Designing a nanobody against a plant cyclin-dependent kinases regulatory subunit

The target is the cyclin-dependent kinases regulatory subunit from Mesangiospermae: MGQIKYSEKYFNDTYEYRILVLPPEVAKLLPKNRLLSENEWRAIGVQQSRGSVHYAIHHLETHIMLFRRRINYQQQ

The starting binder is a nanobody, numbered sequentially along its chain: EVQLVESGGGLVQPGGSLRLSCAASGFNIKDLVKIGWVRRAPGKGEELVAYSILLLEVTWYADSVKGRFTISADISKNTAYLQMNSLRVEDTAVYYCARRDVFTSRGKGYDYWGQGTLVTVSS

All structures and binding outcomes here are computed predictions, not measurements.

What happens when the binder has phenylalanine in place of Leu56 and glutamate in place of Phe103? Leu56 rests against the target's Tyr10, Tyr17 and Ile19, while Phe103 covers its Lys5, Tyr6, Ser7 and Val21. Predicted binding is about the same, so the starting design stays. The binder shifts: Phe56 keeps the leucine's partners and adds a backbone hydrogen bond to target Asn12, while Glu103 has no lasting contact. Gains and losses may cancel.

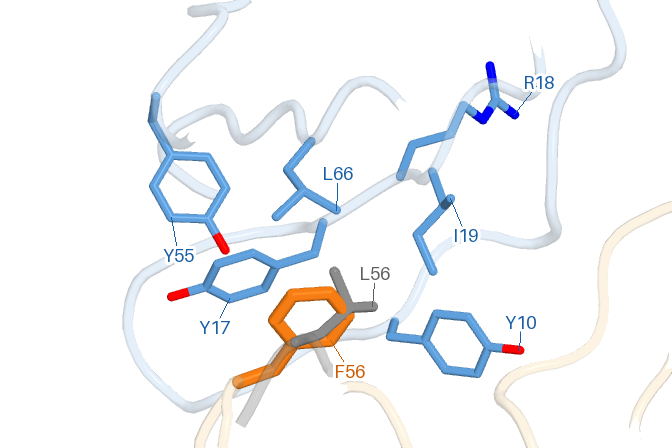
Phenylalanine (orange) in place of Leu56 (gray), with target residues in blue, including Tyr10, Tyr17 and Ile19. These views use one predicted model apiece and draw its polar contacts as dashes; only those that persist from model to model count as bonds in the text.

How does the binder fare with phenylalanine in place of Ile53, asparagine in place of Leu55 and alanine in place of Gly107? Ile53 touches target Tyr10, Leu55 meets target His58 and Leu66, and Gly107 has no regular partner. This variant ranks lower. It cannot be placed reliably on the target, so crowding at 53 and lost nonpolar contact at 55 are only possible explanations.

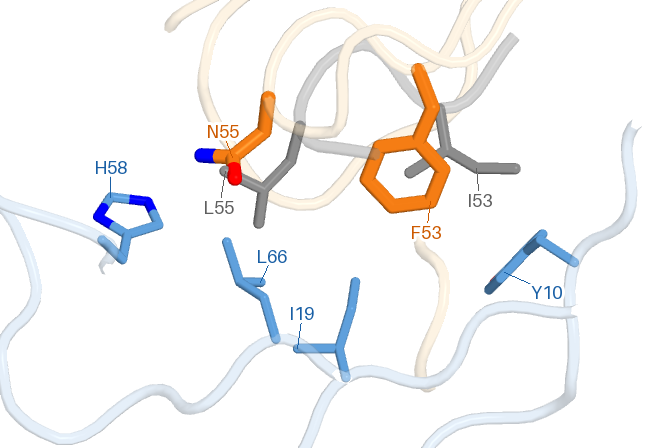
Asparagine in place of Leu55 and phenylalanine in place of Ile53, with target Tyr10, Ile19, His58 and Leu66.

What does proline in place of the binder's Val102 do alone? The valine lies against target Ser7, Tyr10 and Ile19, and its backbone hydrogen bonds with Glu8 and Tyr10. Computed binding goes down, and the bound arrangement is uncertain. Proline restricts the backbone and removes its amide hydrogen, which may be costly in these particular surroundings.

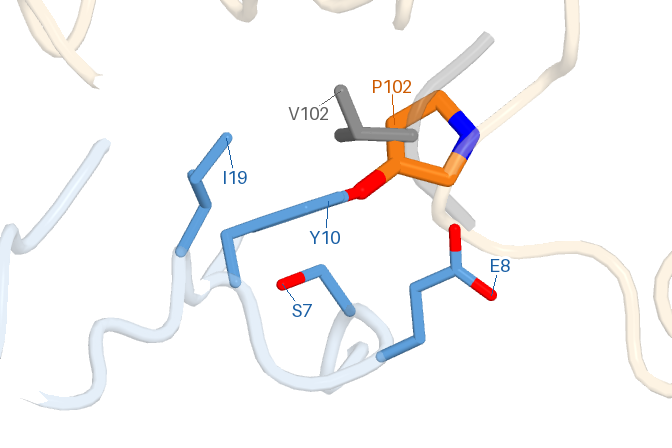
Proline in place of Val102, with target Ser7, Glu8, Tyr10 and Ile19.

What about serine in place of Leu32 and isoleucine in place of Ser105? The binder's Leu32 contacts target Ile19 and Ile64, and the backbone of its Ser105 hydrogen bonds to target Glu8. Predicted affinity is lower. No dependable structure emerges, but a small polar serine would plausibly cover the two isoleucines poorly. Either substitution could be responsible.

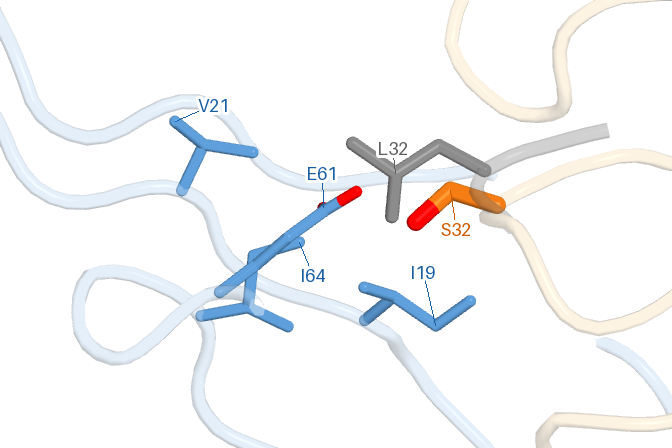
Serine in place of Leu32, with target Ile19, Val21, Glu61 and Ile64.

Does valine in place of the binder's Ile53, which leans on target Tyr10, make a difference? The variant ranks higher and becomes the best design so far. Val53 still touches Tyr10. Nearby, binder Leu56 gains contact with target Leu66 and a backbone hydrogen bond to target Tyr55, although binder Arg106 loses its backbone bond to target Glu8. A side chain shorter by one carbon may let the loop settle more comfortably.

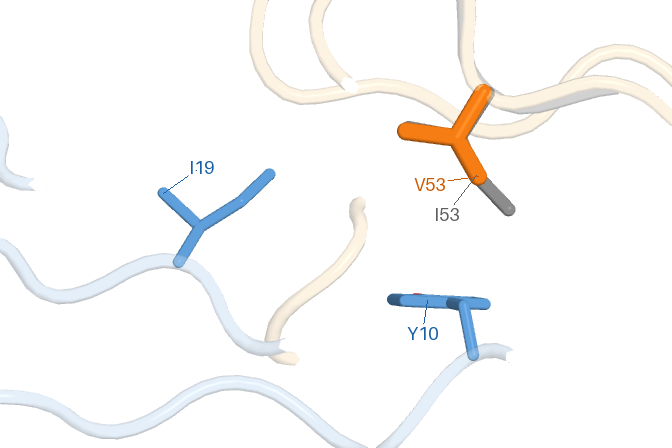
Valine in place of Ile53, with target Tyr10 and Ile19.

What follows from tryptophan in place of both Val53 and Phe103, with lysine in place of Thr104? On the target, Val53 meets Tyr10, Phe103 spans Lys5 to Ser7 and Val21, and Thr104 grazes Glu8. Predicted binding is far weaker. The model finds no convincing way to seat the binder, perhaps because one or both tryptophans are too bulky.

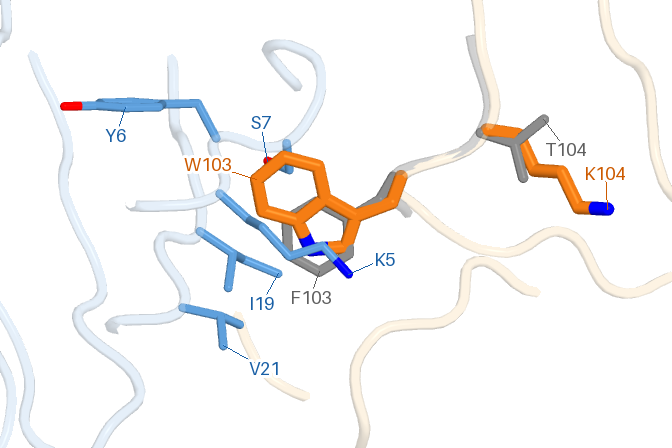
Tryptophan in place of Phe103 and lysine in place of Thr104, overlaid on the earlier design's pose beside target Lys5, Tyr6, Ser7, Ile19 and Val21.

How do asparagine in place of Val53, proline in place of Val102 and glutamate in place of Gly109 work together? Both binder valines touch target Tyr10, Val102 also reaches Ser7 and Ile19, and Gly109 makes no consistent contact. The combination is predicted to destabilize the complex. Its contacts are unresolved, but the proline was already unfavorable alone, and a polar asparagine may suit the Tyr10 ring less well than valine.

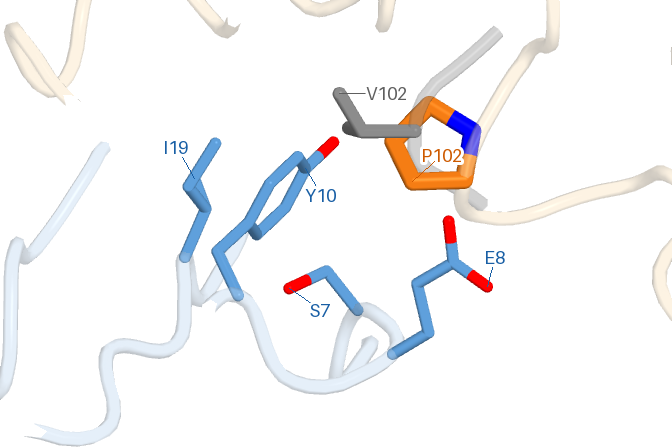
Proline in place of Val102, beside target Ser7, Glu8, Tyr10 and Ile19.

And what of tyrosine in place of Leu32, glutamate in place of Lys34 and proline in place of Val102? In the best design so far, Leu32 touches target Ile19, Lys34 lies along target Tyr10, and Val102 contacts both, as well as Ser7. Predicted affinity is higher, and all three substitutions carry forward. Tyr32 spreads across target Ile19, Val21 and Ile64, and Glu34 hydrogen bonds to Tyr10. Pro102 sits against Tyr10 and forms a backbone hydrogen bond with the backbone of target Glu8. Broader nonpolar coverage and a new acceptor for the Tyr10 hydroxyl may accommodate or outweigh the proline, though no single substitution can take the credit.

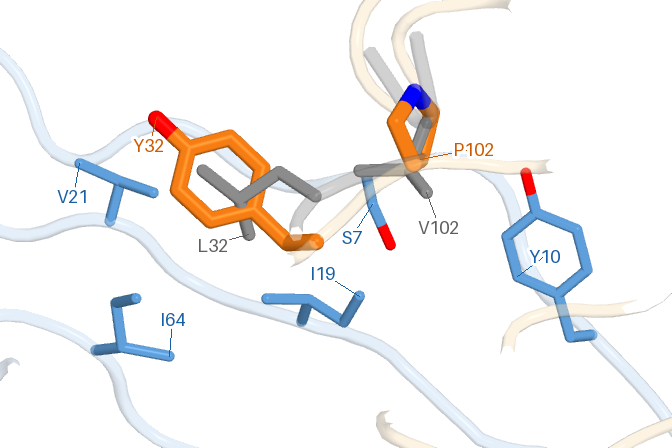
Proline in place of Val102 and tyrosine in place of Leu32, with target Ser7, Tyr10, Ile19, Val21 and Ile64.

What comes of serine in place of Val53, phenylalanine in place of Leu56 and leucine in place of Phe103? Between them, the binder's Val53 and Leu56 cover target Tyr10, Tyr17 and Ile19, while Phe103 now bridges target Lys5 to Ser7 and Ile19 to Val21. Computed binding goes down sharply, with no trustworthy geometry to inspect. The smaller side chains at 53 and 103 may leave too much surface uncovered.

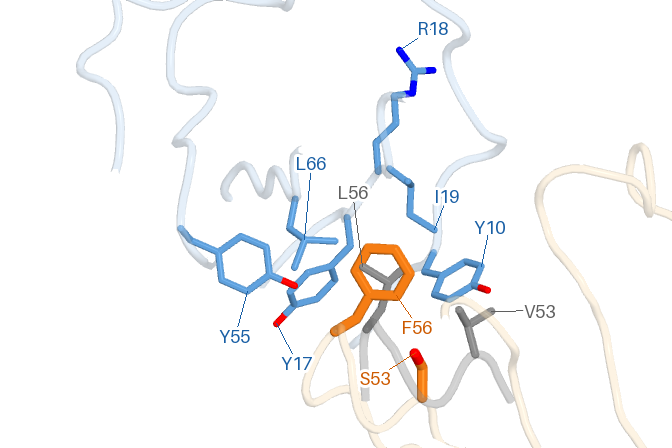
Phenylalanine in place of Leu56 and serine in place of Val53, with target residues including Tyr10, Tyr17 and Ile19.

Does anything change with serine in place of Asp31 and isoleucine in place of both Ser52 and Thr104? Of these binder residues, only Thr104 reaches the target, brushing Glu8. Predicted binding is stronger, making this the best design so far. The new residues add no contacts, and binder Arg106 loses a hydrogen bond to the backbone of target Lys9, so the contacts do not explain the gain.

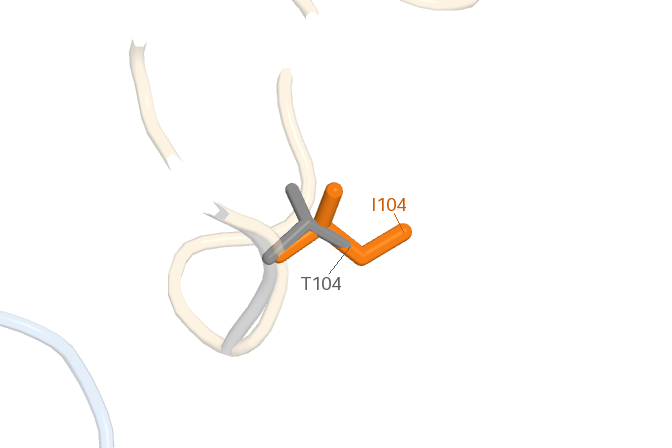
Isoleucine in place of Thr104, with no target residue near enough to draw.

How does the binder respond to tyrosine in place of Val58 and aspartate in place of Ser105? Val58 nestles against target Tyr10 and Tyr17, and Ser105 just reaches target Glu8. The variant ranks far lower. Tyr58 keeps Tyr10 but trades Tyr17 for target Phe11, hydrogen bonding to its backbone, and Asp105 has no stable partner. Losing Tyr17, or bringing a negative charge toward Glu8, may outweigh even a new salt bridge between Glu8 and binder Arg106.

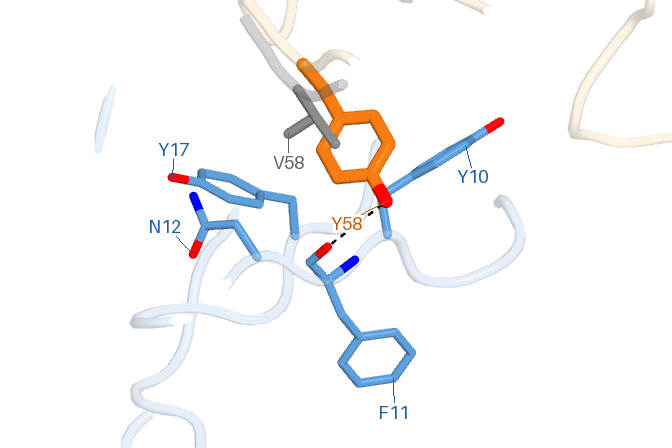
Tyrosine in place of Val58, with target Tyr10, Phe11, Asn12 and Tyr17.

What is the effect of tyrosine in place of Leu56, threonine in place of Ser105 and leucine in place of Arg106? Leu56 sits among target Tyr10, Tyr17 and Ile19, while target Glu8 has a light touch from Ser105 and a hydrogen bond from the backbone of Arg106. Predicted affinity is much lower. The binder's position is unclear, leaving a poorly accommodated tyrosine hydroxyl and the lost positive charge as untested explanations.

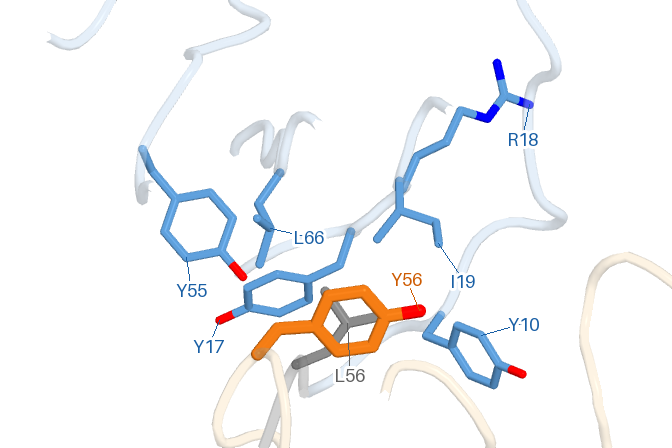
Tyrosine in place of Leu56, with target residues including Tyr10, Tyr17 and Ile19.

What if the binder carries tyrosine in place of Lys30, which has no persistent contact with the target? Computed binding is essentially unchanged, and the substitution is not kept. Tyr30 does lie against target His58, but that contact appears to add little by itself.

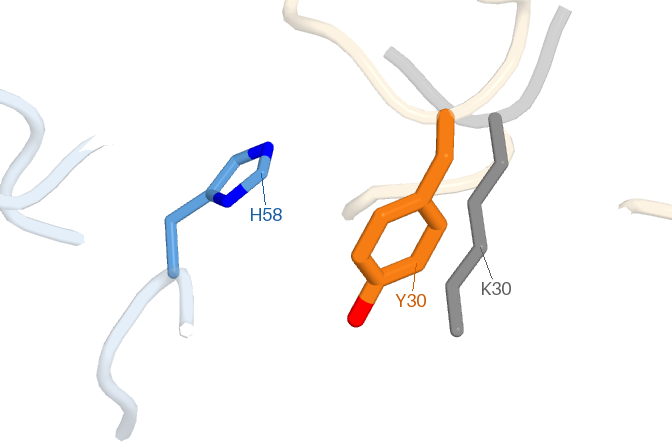
Tyrosine in place of Lys30, with target His58.

What if it carries tyrosine in place of both Lys30 and Val33, neither of which steadily touches the target? The pair is predicted to stabilize the complex, and both join the best design so far. Tyr30 again meets target His58, and binder Pro102 gains contact with target Ser7. Since Tyr30 alone made little difference, the comparison points to Tyr33, at least alongside Tyr30. Tyr33 has no regular target partner, so it may act by shaping the binding loops.

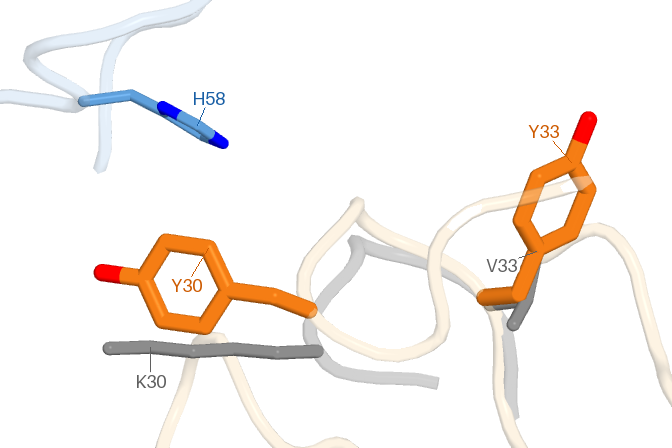
Tyrosine in place of both Lys30 and Val33, with target His58.

Where do phenylalanine in place of Leu55, isoleucine in place of Leu56 and glutamine in place of Arg106 leave the binder? On the target, Leu55 contacts Ile19, His58 and Leu66, Leu56 contacts Tyr10, Tyr17 and Ile19, and Arg106 skims Glu8 and Tyr10. Predicted binding is weaker. Ile56 keeps the same partners and Gln106 has none, while Phe55 leaves Ile19 and Leu66 to lie against target His58 and Glu61. Binder Tyr32 also loses target Val21, so reduced nonpolar packing is a plausible cause.

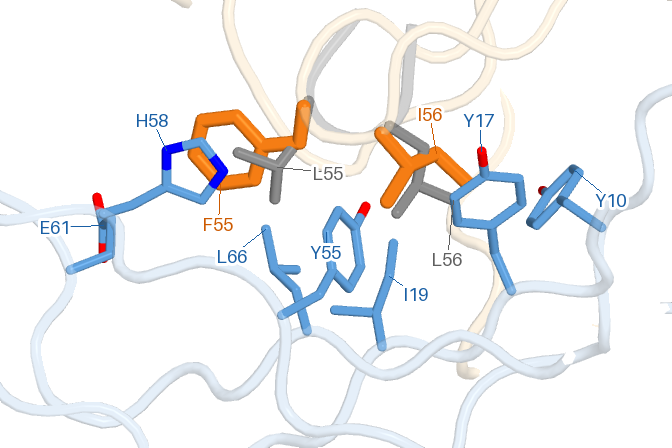
Isoleucine in place of Leu56 and phenylalanine in place of Leu55, with target residues including Tyr10, Ile19, His58, Glu61 and Leu66.

How about glycine in place of Leu55 and methionine in place of Arg100? The binder's Leu55 covers target Ile19, His58 and Leu66, and its Arg100 hydrogen bonds to target Tyr10. Computed binding goes down a long way. Gly55 hardly reaches His58 and Leu66, Met100 only brushes Tyr10, and binder Val58 loses Tyr10 too. Both the missing leucine side chain and the missing hydrogen bond could contribute.

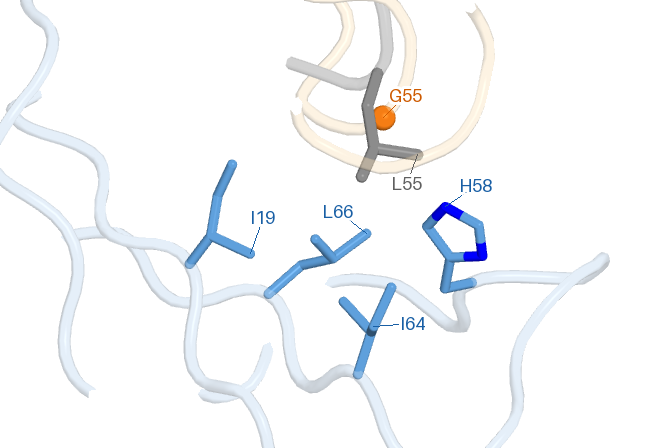
Glycine in place of Leu55, with target Ile19, His58, Ile64 and Leu66.

What results from glycine in place of Ser31 and isoleucine in place of Pro102? Ser31 grazes target Glu61, while Pro102 rests on target Ser7 and Tyr10 and pairs with the backbone of Glu8. This variant ranks much lower. Ile102 preserves those contacts and adds target Ile19, but binder Tyr32 loses Ile19, and binder Leu55 loses target His58 and Leu66. Both substitutions allow more backbone freedom, which may unsettle packing elsewhere despite some new polar contacts.

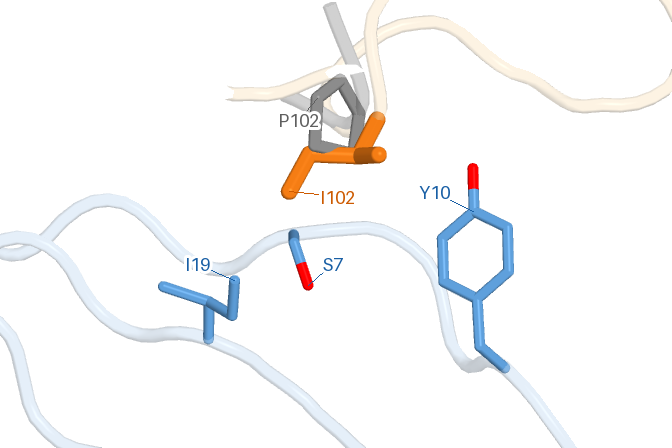
Isoleucine in place of Pro102, with target Ser7, Tyr10 and Ile19.

How does a variant with phenylalanine in place of both Tyr32 and Val58, and glutamate in place of Arg106, compare? Tyr32 covers target Ile19 and Val21, Val58 meets target Tyr10 and Tyr17, and Arg106 lightly touches target Glu8 and Tyr10. Predicted affinity is lower. Phe32 keeps only Ile19, Phe58 adds target Phe11, and Glu106 makes no lasting contact. Binder Arg100 loses its hydrogen bond to Tyr10, and binder Glu34 ends up close to Glu8, so lost contacts and charge repulsion may both matter.

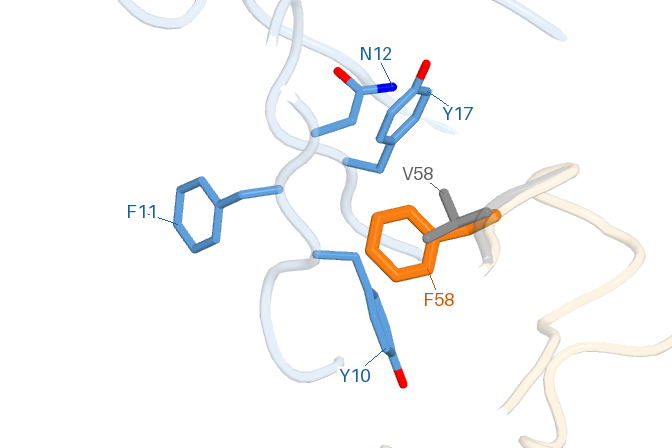
Phenylalanine in place of Val58, with target Tyr10, Phe11, Asn12 and Tyr17.

What do asparagine in place of Tyr30, aspartate in place of Ser31 and methionine in place of Arg106 bring? Tyr30 lies on target His58, Ser31 brushes target Glu61, and Arg106 skims target Glu8 and Tyr10. Predicted binding is weaker. The new residues make only glancing contact, with target His58, Ile64 and Glu8 respectively. The cost may come from losing the ring against His58, or from a more negative binder facing target glutamates.

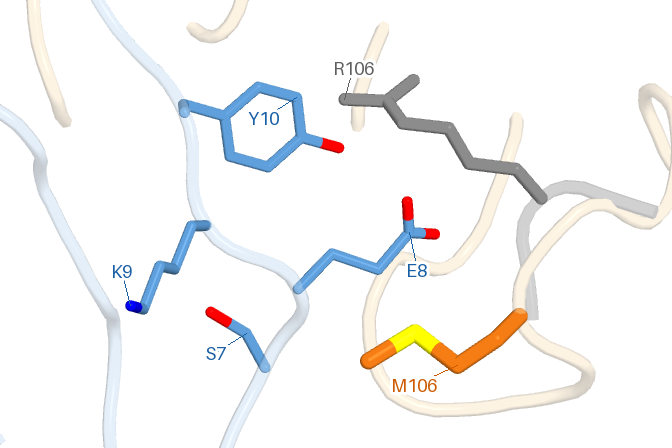
Methionine in place of Arg106, with target Ser7, Glu8, Lys9 and Tyr10.

The best design overall is the variant that introduced Tyr30 and Tyr33 together, which also carries Ser31, Tyr32, Glu34, Ile52, Val53, Pro102 and Ile104. It ranks far higher than the starting design, and its interface is predicted with moderate confidence.

Its sequence is: EVQLVESGGGLVQPGGSLRLSCAASGFNIYSYYEIGWVRRAPGKGEELVAYIVLLLEVTWYADSVKGRFTISADISKNTAYLQMNSLRVEDTAVYYCARRDPFISRGKGYDYWGQGTLVTVSS

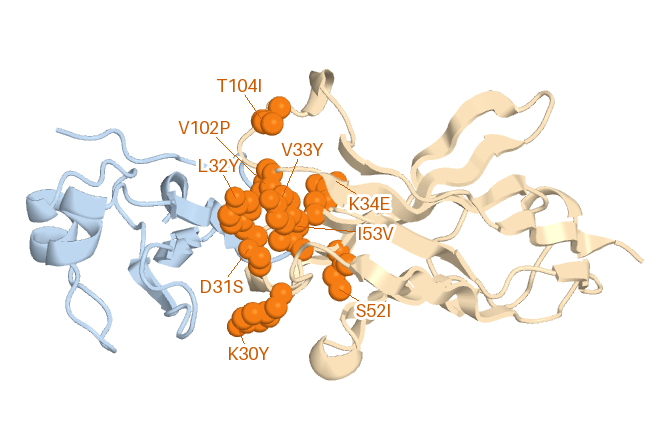
The whole final complex, with the target in pale blue, the binder in pale orange and the side chains that differ from the start as orange spheres.

What, then, does this target want from a binder? The predictions favor surrounding its Tyr10 and covering the neighboring Tyr17, Ile19 and Val21. The binder's Tyr51, Val53, Leu56, Val58 and Pro102 enclose Tyr10, while Glu34 and Arg100 hydrogen bond to it. Compact nonpolar side chains are favored at 53 and 58, with the clearest evidence for valine at 53. Leucine suits 56, and also 55, where it reaches target Ile19, His58 and Leu66.

The favored design uses aromatic rings for broader surfaces: Tyr32 over target Ile19 and Val21, Phe103 across target Lys5 to Ser7 and Ile19 to Val21, and Tyr30 against target His58. Context matters, since Tyr30 is part of a predicted gain only with Tyr33, and Pro102 only with Tyr32 and Glu34.

The predictions disfavor bulky or polar residues at binder position 53, aromatic rings at 58, replacing Leu55 or Arg100, and acidic residues at 105 or 106 near target Glu8. Every variant that replaces Arg106 ranks lower, and none that replaces Phe103 ranks higher. These cautions come from substitutions made in combination, so they are less certain for any one position.